The target was a thioredoxin-like fold domain-containing protein from Chloroflexota.

Target sequence: MNSETTAATEAAAGVAAGDTPPPPITLDIFITQHCGNCAYAHEVAADIRQRYPQIRVRLIDLQCTTEPIPEAVFATPTYLLNGRVWSLGNPSPTQIQETLATLCLH

Starting antibody Fv, numbered sequentially along each chain: VH: QVQLVETGGGLVQPGGSLRLSCEASEITSSSYLDTWVRQAPGKGLEWVSLILDEGYSGLSDSLKGRFTVSRDNSKNTMNLEMNSLRAGDTAVYYCARTTKKGGRLKDVWGQGTTVTVSS VL: AIQLTQSPSSLSASVGDRVTITCQATHDILKSLNWYQQKPGKAPKLLIYDASKLQTGVPSRFSGSGFGTTFTFTISSLQPEDIATYFCHQSLDFPSIFGPGTKVEIK

Every structure here, and every gain, loss or tie in binding, was computed rather than measured.

## Mutant 1: VH position 56

The first swap changed VH tyrosine 56 to proline in CDR-H2. The starting design had no reliable pose, so the tyrosine's contacts were unknown. The thing to know about this swap is that it was predicted to strengthen the interaction, making this mutant the incumbent. Pro56 rested on the target's Val85, Trp86 and Leu88. Its compact, rigid ring probably suited this hydrophobic strand and may have steadied the loop.

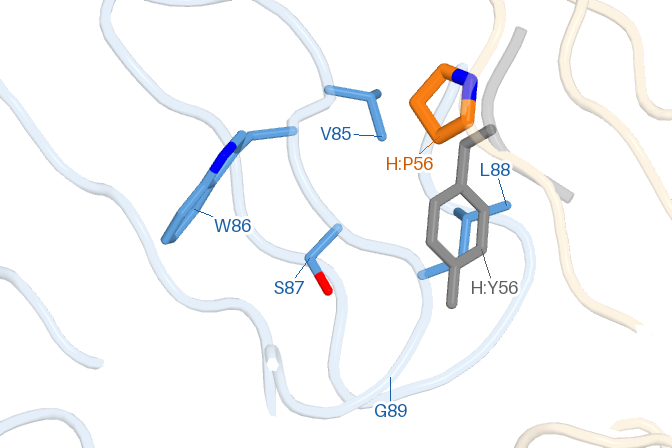
VH tyrosine 56 to proline, with the old side chain gray, the new one orange and target residues Val85 to Gly89 blue. In every panel, a dashed line is a polar contact in that particular model; some don't hold up in repeat predictions, and the text doesn't count them.

## Mutant 2: VH position 58

Nearby, VH glycine 58, which had no consistent target contact, was changed to leucine. Following the swap, the complex showed improved predicted binding, and the mutant became the incumbent. Leu58 only grazed the target's Leu88, while VH Lys100 lost a hydrogen bond to the target's Val73 backbone. Extra hydrophobic cover may have helped, though so light a touch hardly explains the gain.

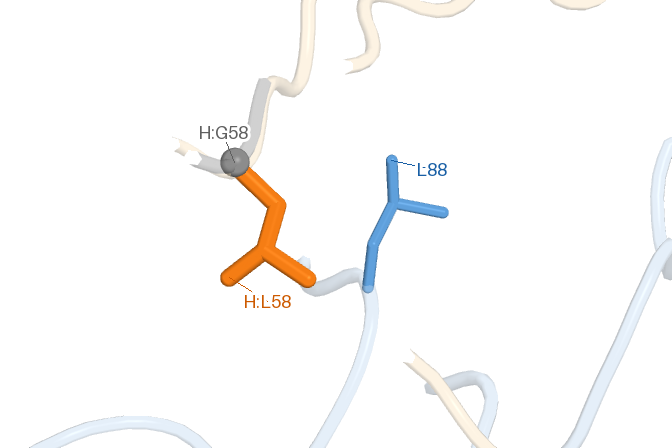
VH glycine 58 to leucine, with target Leu88.

## Mutant 3: VL position 94

This mutant changed VL phenylalanine 94 to histidine in CDR-L3. The phenylalanine had packed against the target's Ala75 and Leu88, its backbone hydrogen-bonding to Asn37 and Thr76. The binder bearing histidine was predicted to stick less well than the incumbent. His94 kept the packing and the Thr76 bond, but traded the Asn37 bond for one to Thr78. A smaller, more polar ring probably suited these greasy neighbors less.

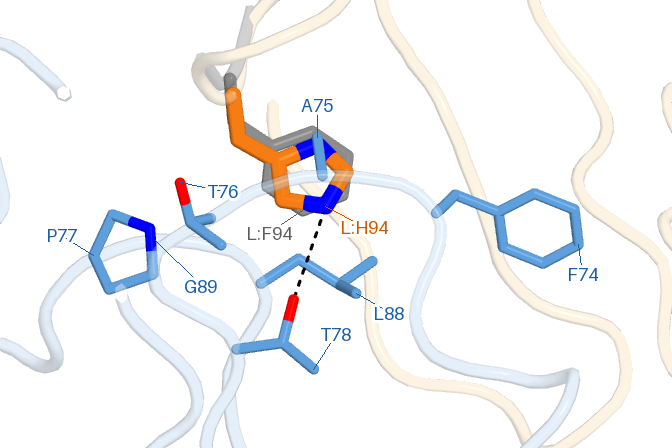
VL phenylalanine 94 to histidine, with target Phe74 to Thr78, Leu88 and Gly89.

## Mutant 4: VL position 94

Next came VL phenylalanine 94 to asparagine, replacing the ring that lay against the target's Ala75 and Leu88. The swap rendered the binder far less sticky in the prediction. Only the backbone bond to Thr76 survived at this position. A short, polar amide was probably unable to fill the hydrophobic space.

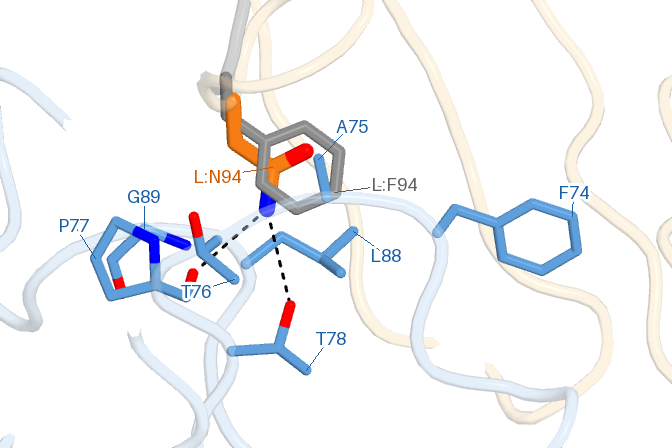
VL phenylalanine 94 to asparagine, with target Phe74 to Thr78, Leu88 and Gly89.

## Mutant 5: VH position 100

In CDR-H3, VH lysine 100, which leaned on the target's Phe74, was changed to leucine. The swap was expected to weaken the complex and was dropped. Leu100 still met Phe74, and VH Leu50 and VL Phe94 gained packing. However, VH Ser31 lost the target's Glu71 and Ala72, and VH Pro56 lost Trp86. A long, positive side chain may be preferable near the acidic Glu71.

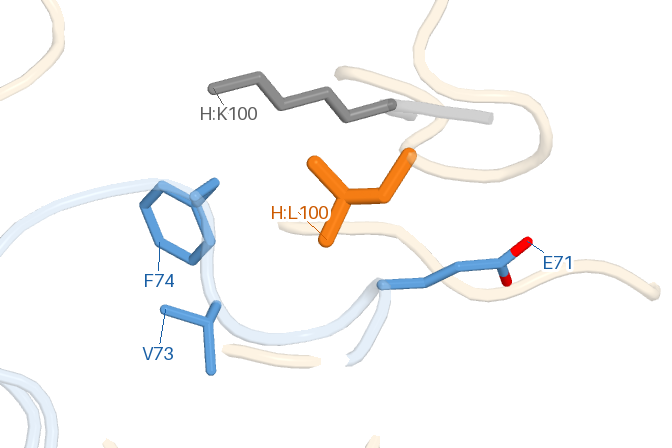
VH lysine 100 to leucine, with target Glu71, Val73 and Phe74.

## Mutant 6: VL position 92

Here the swap was VL leucine 92 to proline, in CDR-L3. The leucine had packed against the target's Thr32 and hydrogen-bonded to Thr76 through its backbone. The thing to know about this swap is that it greatly weakened the predicted interaction. No dependable pose remained. Proline lacks an amide hydrogen and restricts backbone shape, so it probably disrupted the pairing with Thr76.

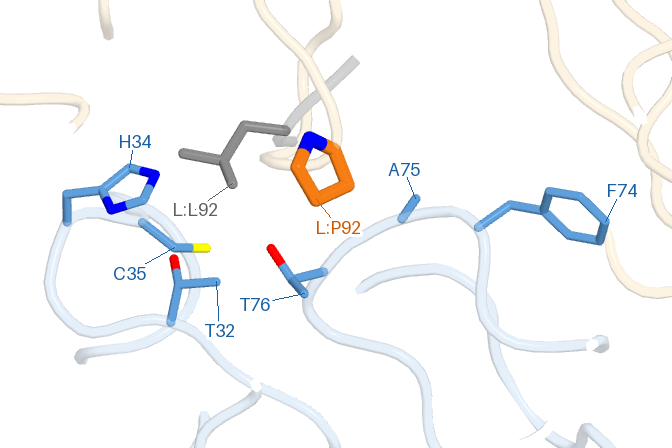
VL leucine 92 to proline, with target Thr32, His34, Cys35 and Phe74 to Thr76.

## Mutant 7: VH 30, 33, 52 and VL 94

This mutant combined VH serine 30 to arginine, VH leucine 33 to isoleucine, VH leucine 52 to isoleucine and VL phenylalanine 94 to valine. On the target, Ser30 had brushed Glu71, both leucines had met Phe74, Leu52 had also touched Val85, and Phe94 had lain against Ala75 and Leu88. Following these swaps, predicted binding was severely impaired. The complex could not be modelled confidently. Shrinking VL position 94 was a plausible cause, but no swap could be singled out.

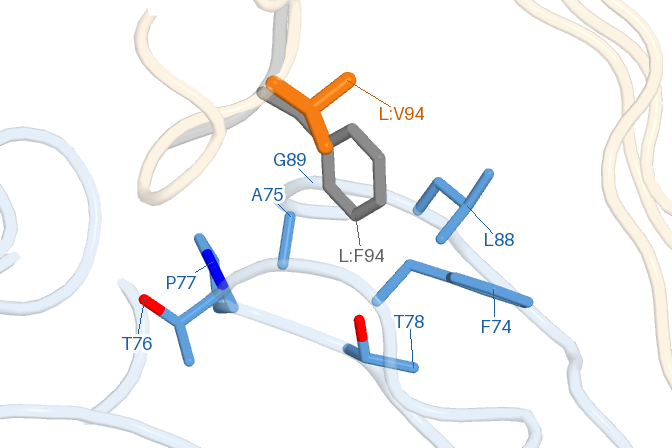
VL phenylalanine 94 to valine, with target Phe74 to Thr78, Leu88 and Gly89.

## Mutant 8: VL position 93

VL aspartate 93 was changed to histidine in CDR-L3. The aspartate had touched the target's Cys35 and hydrogen-bonded to the Gly36 backbone at the start of a helix. The binder bearing histidine was predicted to stick about as well as the incumbent, which stayed. His93 kept Cys35 but lost the bond, and VL Asp28 and Leu30 let go of the target's His34. New packing between VL Phe94 and the target's Thr76 may have compensated.

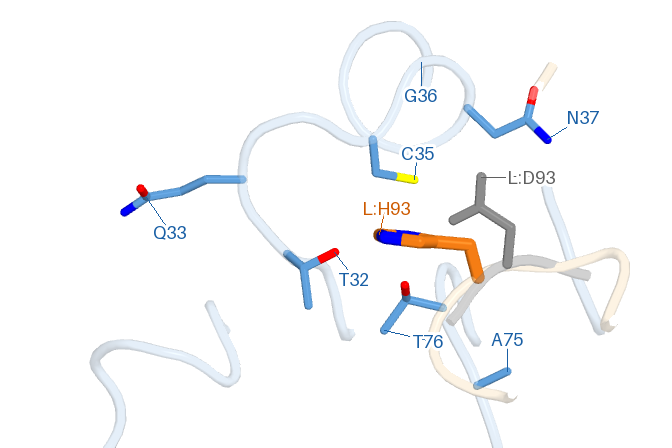
VL aspartate 93 to histidine, with target Thr32, Gln33, Cys35 to Asn37, Ala75 and Thr76.

## Mutant 9: VL position 94

VL phenylalanine 94 to isoleucine put a branched aliphatic group where the ring had met the target's Ala75 and Leu88. In the model, this rendered the binder less sticky. Ile94 kept the old contacts and added packing on Thr76, while VH Ser31 and Lys100 gained contacts. However, VH Pro56 lost the target's Leu88, and VL Asp28 lost its bond to His34. Hydrophobicity alone seemed insufficient, suggesting that a broad, flat ring mattered.

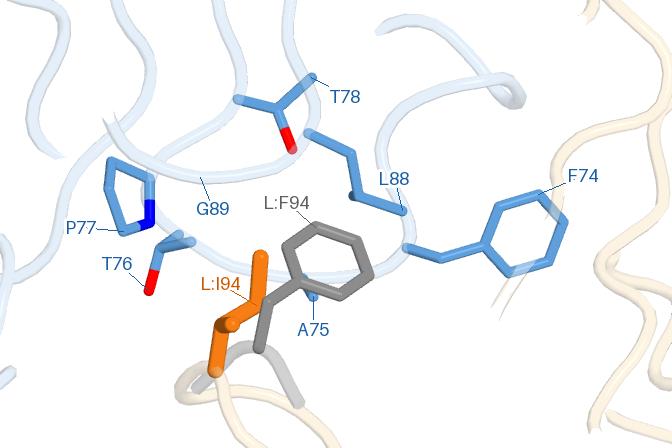
VL phenylalanine 94 to isoleucine, with target Phe74 to Thr78, Leu88 and Gly89.

## Mutant 10: VL position 91

VL serine 91, a CDR-L3 residue that skimmed the target's Phe74 and Ala75, was changed to glycine. The swap was expected to leave the complex essentially unchanged and was not kept. Gly91 made the same faint contacts, so the hydroxyl probably contributed little.

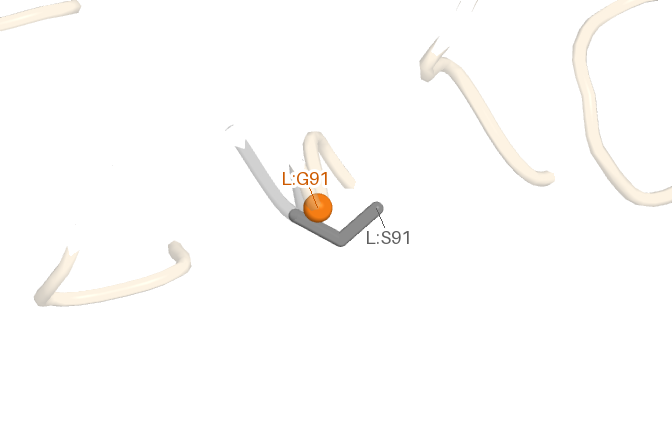
VL serine 91 to glycine, with no target residue near enough to draw.

## Mutant 11: VH position 56

This swap took VH proline 56 to glutamine, where the ring had rested on the target's Val85, Trp86 and Leu88. The thing to know about it is that it weakened the predicted interaction. Gln56 reached the same residues, so the contacts alone did not explain the loss. Proline's rigidity and nonpolar surface may have served better than a flexible amide.

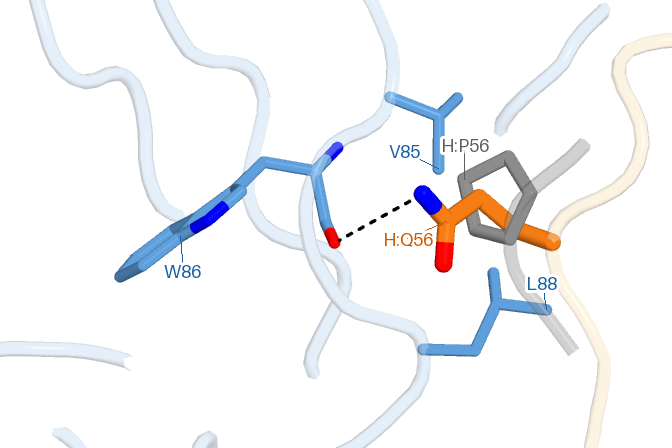
VH proline 56 to glutamine, with target Val85, Trp86 and Leu88.

## Mutant 12: VL position 30

In CDR-L1, VL leucine 30 was changed to methionine. The leucine had packed against the target's His34 and Gln63. Following the swap, predicted binding was about the same, and the incumbent stood. Met30 kept those partners and also reached Thr32. Either hydrophobic side chain apparently covered these loops adequately.

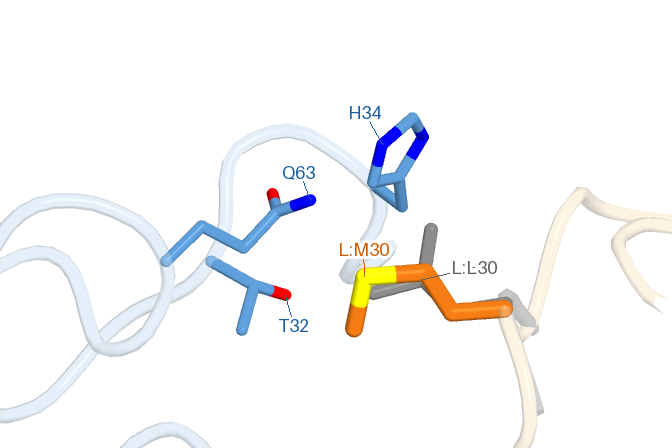
VL leucine 30 to methionine, with target Thr32, His34 and Gln63.

## Mutant 13: VH 33, 58, 99 and VL 28

The swaps were VH leucine 33 to glutamine, VH leucine 58 to glycine, VH threonine 99 to glutamine and VL aspartate 28 to serine. On the target, Leu33 had packed against Phe74, Leu58 had grazed Leu88, Thr99 had brushed Phe74, and Asp28 had hydrogen-bonded to His34. The binder bearing them was predicted to stick far worse than the incumbent. It had no credible pose. Reversing the earlier gain at position 58 and adding polarity around Phe74 may both have hurt, but their shares could not be separated.

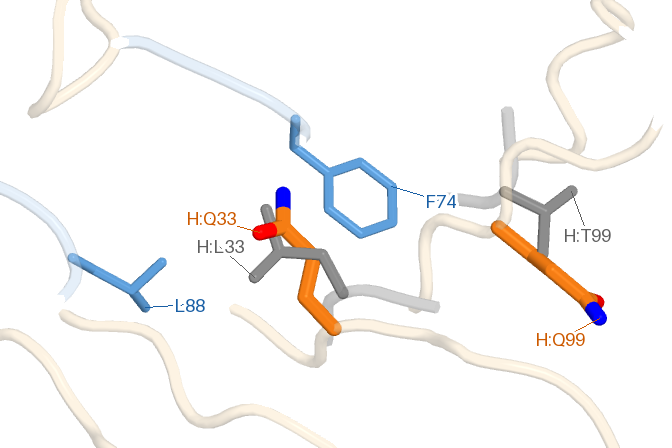
VH leucine 33 to glutamine and VH threonine 99 to glutamine, with target Phe74 and Leu88.

## Mutant 14: VL position 28

VL aspartate 28 to glutamate lengthened a CDR-L1 side chain that had packed against and hydrogen-bonded to the target's His34. This rendered the binder no more or less sticky in the prediction, and it was set aside. Glu28 kept the packing without the bond, suggesting that the bond was dispensable.

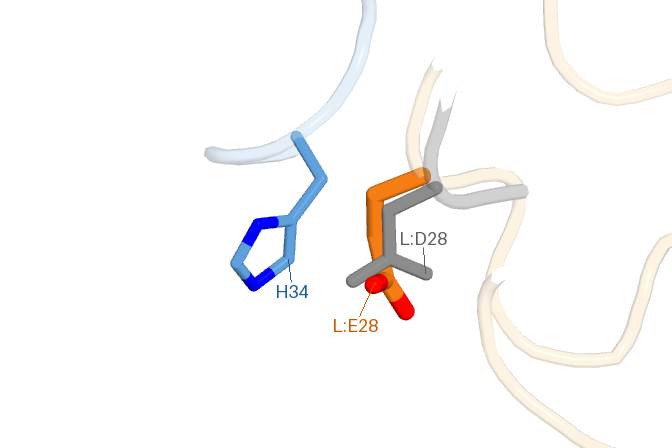
VL aspartate 28 to glutamate, with target His34.

## Mutant 15: VH position 52

Back in CDR-H2, VH leucine 52 was changed to asparagine. The leucine had touched the target's Phe74 and Val85. The swap was expected to strengthen the complex, and this mutant became the incumbent. Asn52 retained only Val85, and VH Ser31 lost the target's Glu71. In exchange, VH Glu54 packed against the target's Arg84, and the VH Gly102 backbone bonded to Glu71. The gain was probably indirect, with the smaller residue letting neighboring loops settle differently.

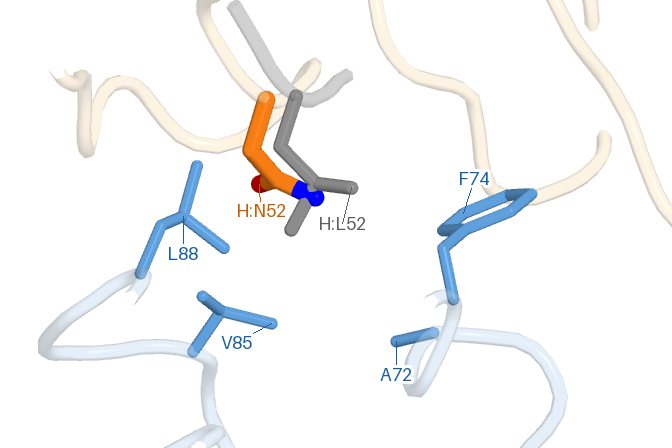
VH leucine 52 to asparagine, with target Ala72, Phe74, Val85 and Leu88.

## Mutant 16: VH position 105

VH leucine 105, a CDR-H3 residue with no lasting target contact, was changed to isoleucine. The thing to know about this swap is that it left the predicted interaction much as it was, so the incumbent remained. Ile105 also stayed clear of the target, which likely explains the tie.

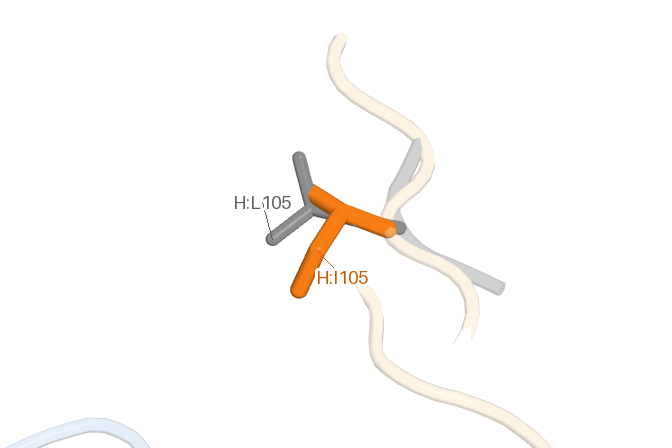
VH leucine 105 to isoleucine, with no target residue near enough to draw.

## Mutant 17: VH 32, 100 and VL 27, 94

This mutant combined VH tyrosine 32 to phenylalanine, VH lysine 100 to arginine, VL histidine 27 to serine and VL phenylalanine 94 to tryptophan. On the target, Tyr32 had skimmed Phe74, Lys100 had packed against it, His27 had made no regular contact, and Phe94 had met Ala75, Leu88 and Gly89. Following these swaps, the complex showed improved predicted binding, and all were kept.

Trp94 preserved the old contacts, spread onto Phe74, Thr76 and Pro77, and hydrogen-bonded to Thr78 and the Pro77 backbone. Phe32 brushed Phe74, Arg100 brushed Glu71 and Phe74, and Ser27 stayed clear. VH Leu58 replaced VH Leu50 against the target's Leu88, and VH Lys101 met Glu71. Tryptophan's broad ring and hydrogen-bond donor offered a plausible explanation, but that swap was never tested alone.

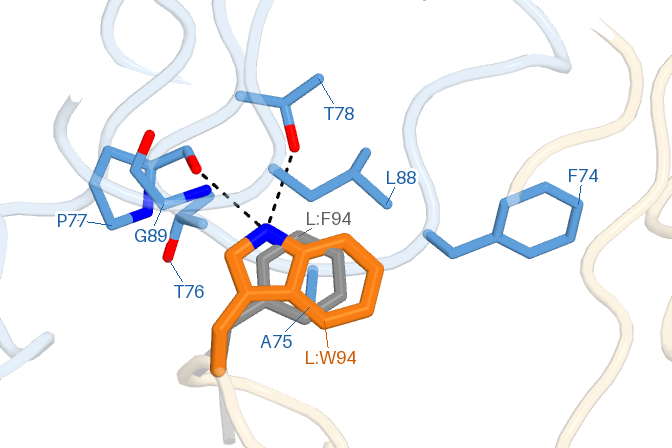
VL phenylalanine 94 to tryptophan, with target Phe74 to Thr78, Leu88 and Gly89.

## The final design and the target's preferences

Mutant 17 was the best overall, with a confidently modelled interface and far better predicted binding than the start. It carried Phe32, Asn52, Pro56, Leu58 and Arg100 in VH, and Ser27 and Trp94 in VL.

Final sequence: VH: QVQLVETGGGLVQPGGSLRLSCEASEITSSSFLDTWVRQAPGKGLEWVSLINDEGPSLLSDSLKGRFTVSRDNSKNTMNLEMNSLRAGDTAVYYCARTTRKGGRLKDVWGQGTTVTVSS VL: AIQLTQSPSSLSASVGDRVTITCQATSDILKSLNWYQQKPGKAPKLLIYDASKLQTGVPSRFSGSGFGTTFTFTISSLQPEDIATYFCHQSLDWPSIFGPGTKVEIK

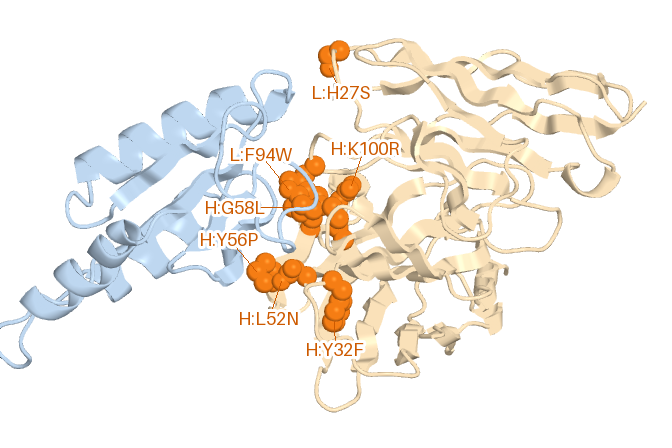
The final complex, with the target pale blue, the binder pale orange and side chains that differ from the start as orange spheres.

The predictions favored a large aromatic at VL 94, between the target's Phe74 to Pro77 loop and Leu88, with the VL Leu92 backbone free to pair with Thr76. Along the target's Val85 to Leu88 strand, they favored rigid proline at VH 56, hydrophobic leucine at VH 58 and asparagine over leucine at VH 52, with VH Glu54 reaching Arg84. VH Leu33 and Thr98 covered the target's Phe74, and a long basic residue seemed preferable at VH 100, near Glu71. VL 28, 30 and 93, facing the target's Thr32 to Asn37 stretch, tolerated the alternatives tried.

The predictions argued against smaller side chains at VL 94, especially polar ones, and against proline at VL 92, glutamine at VH 56 and leucine at VH 100.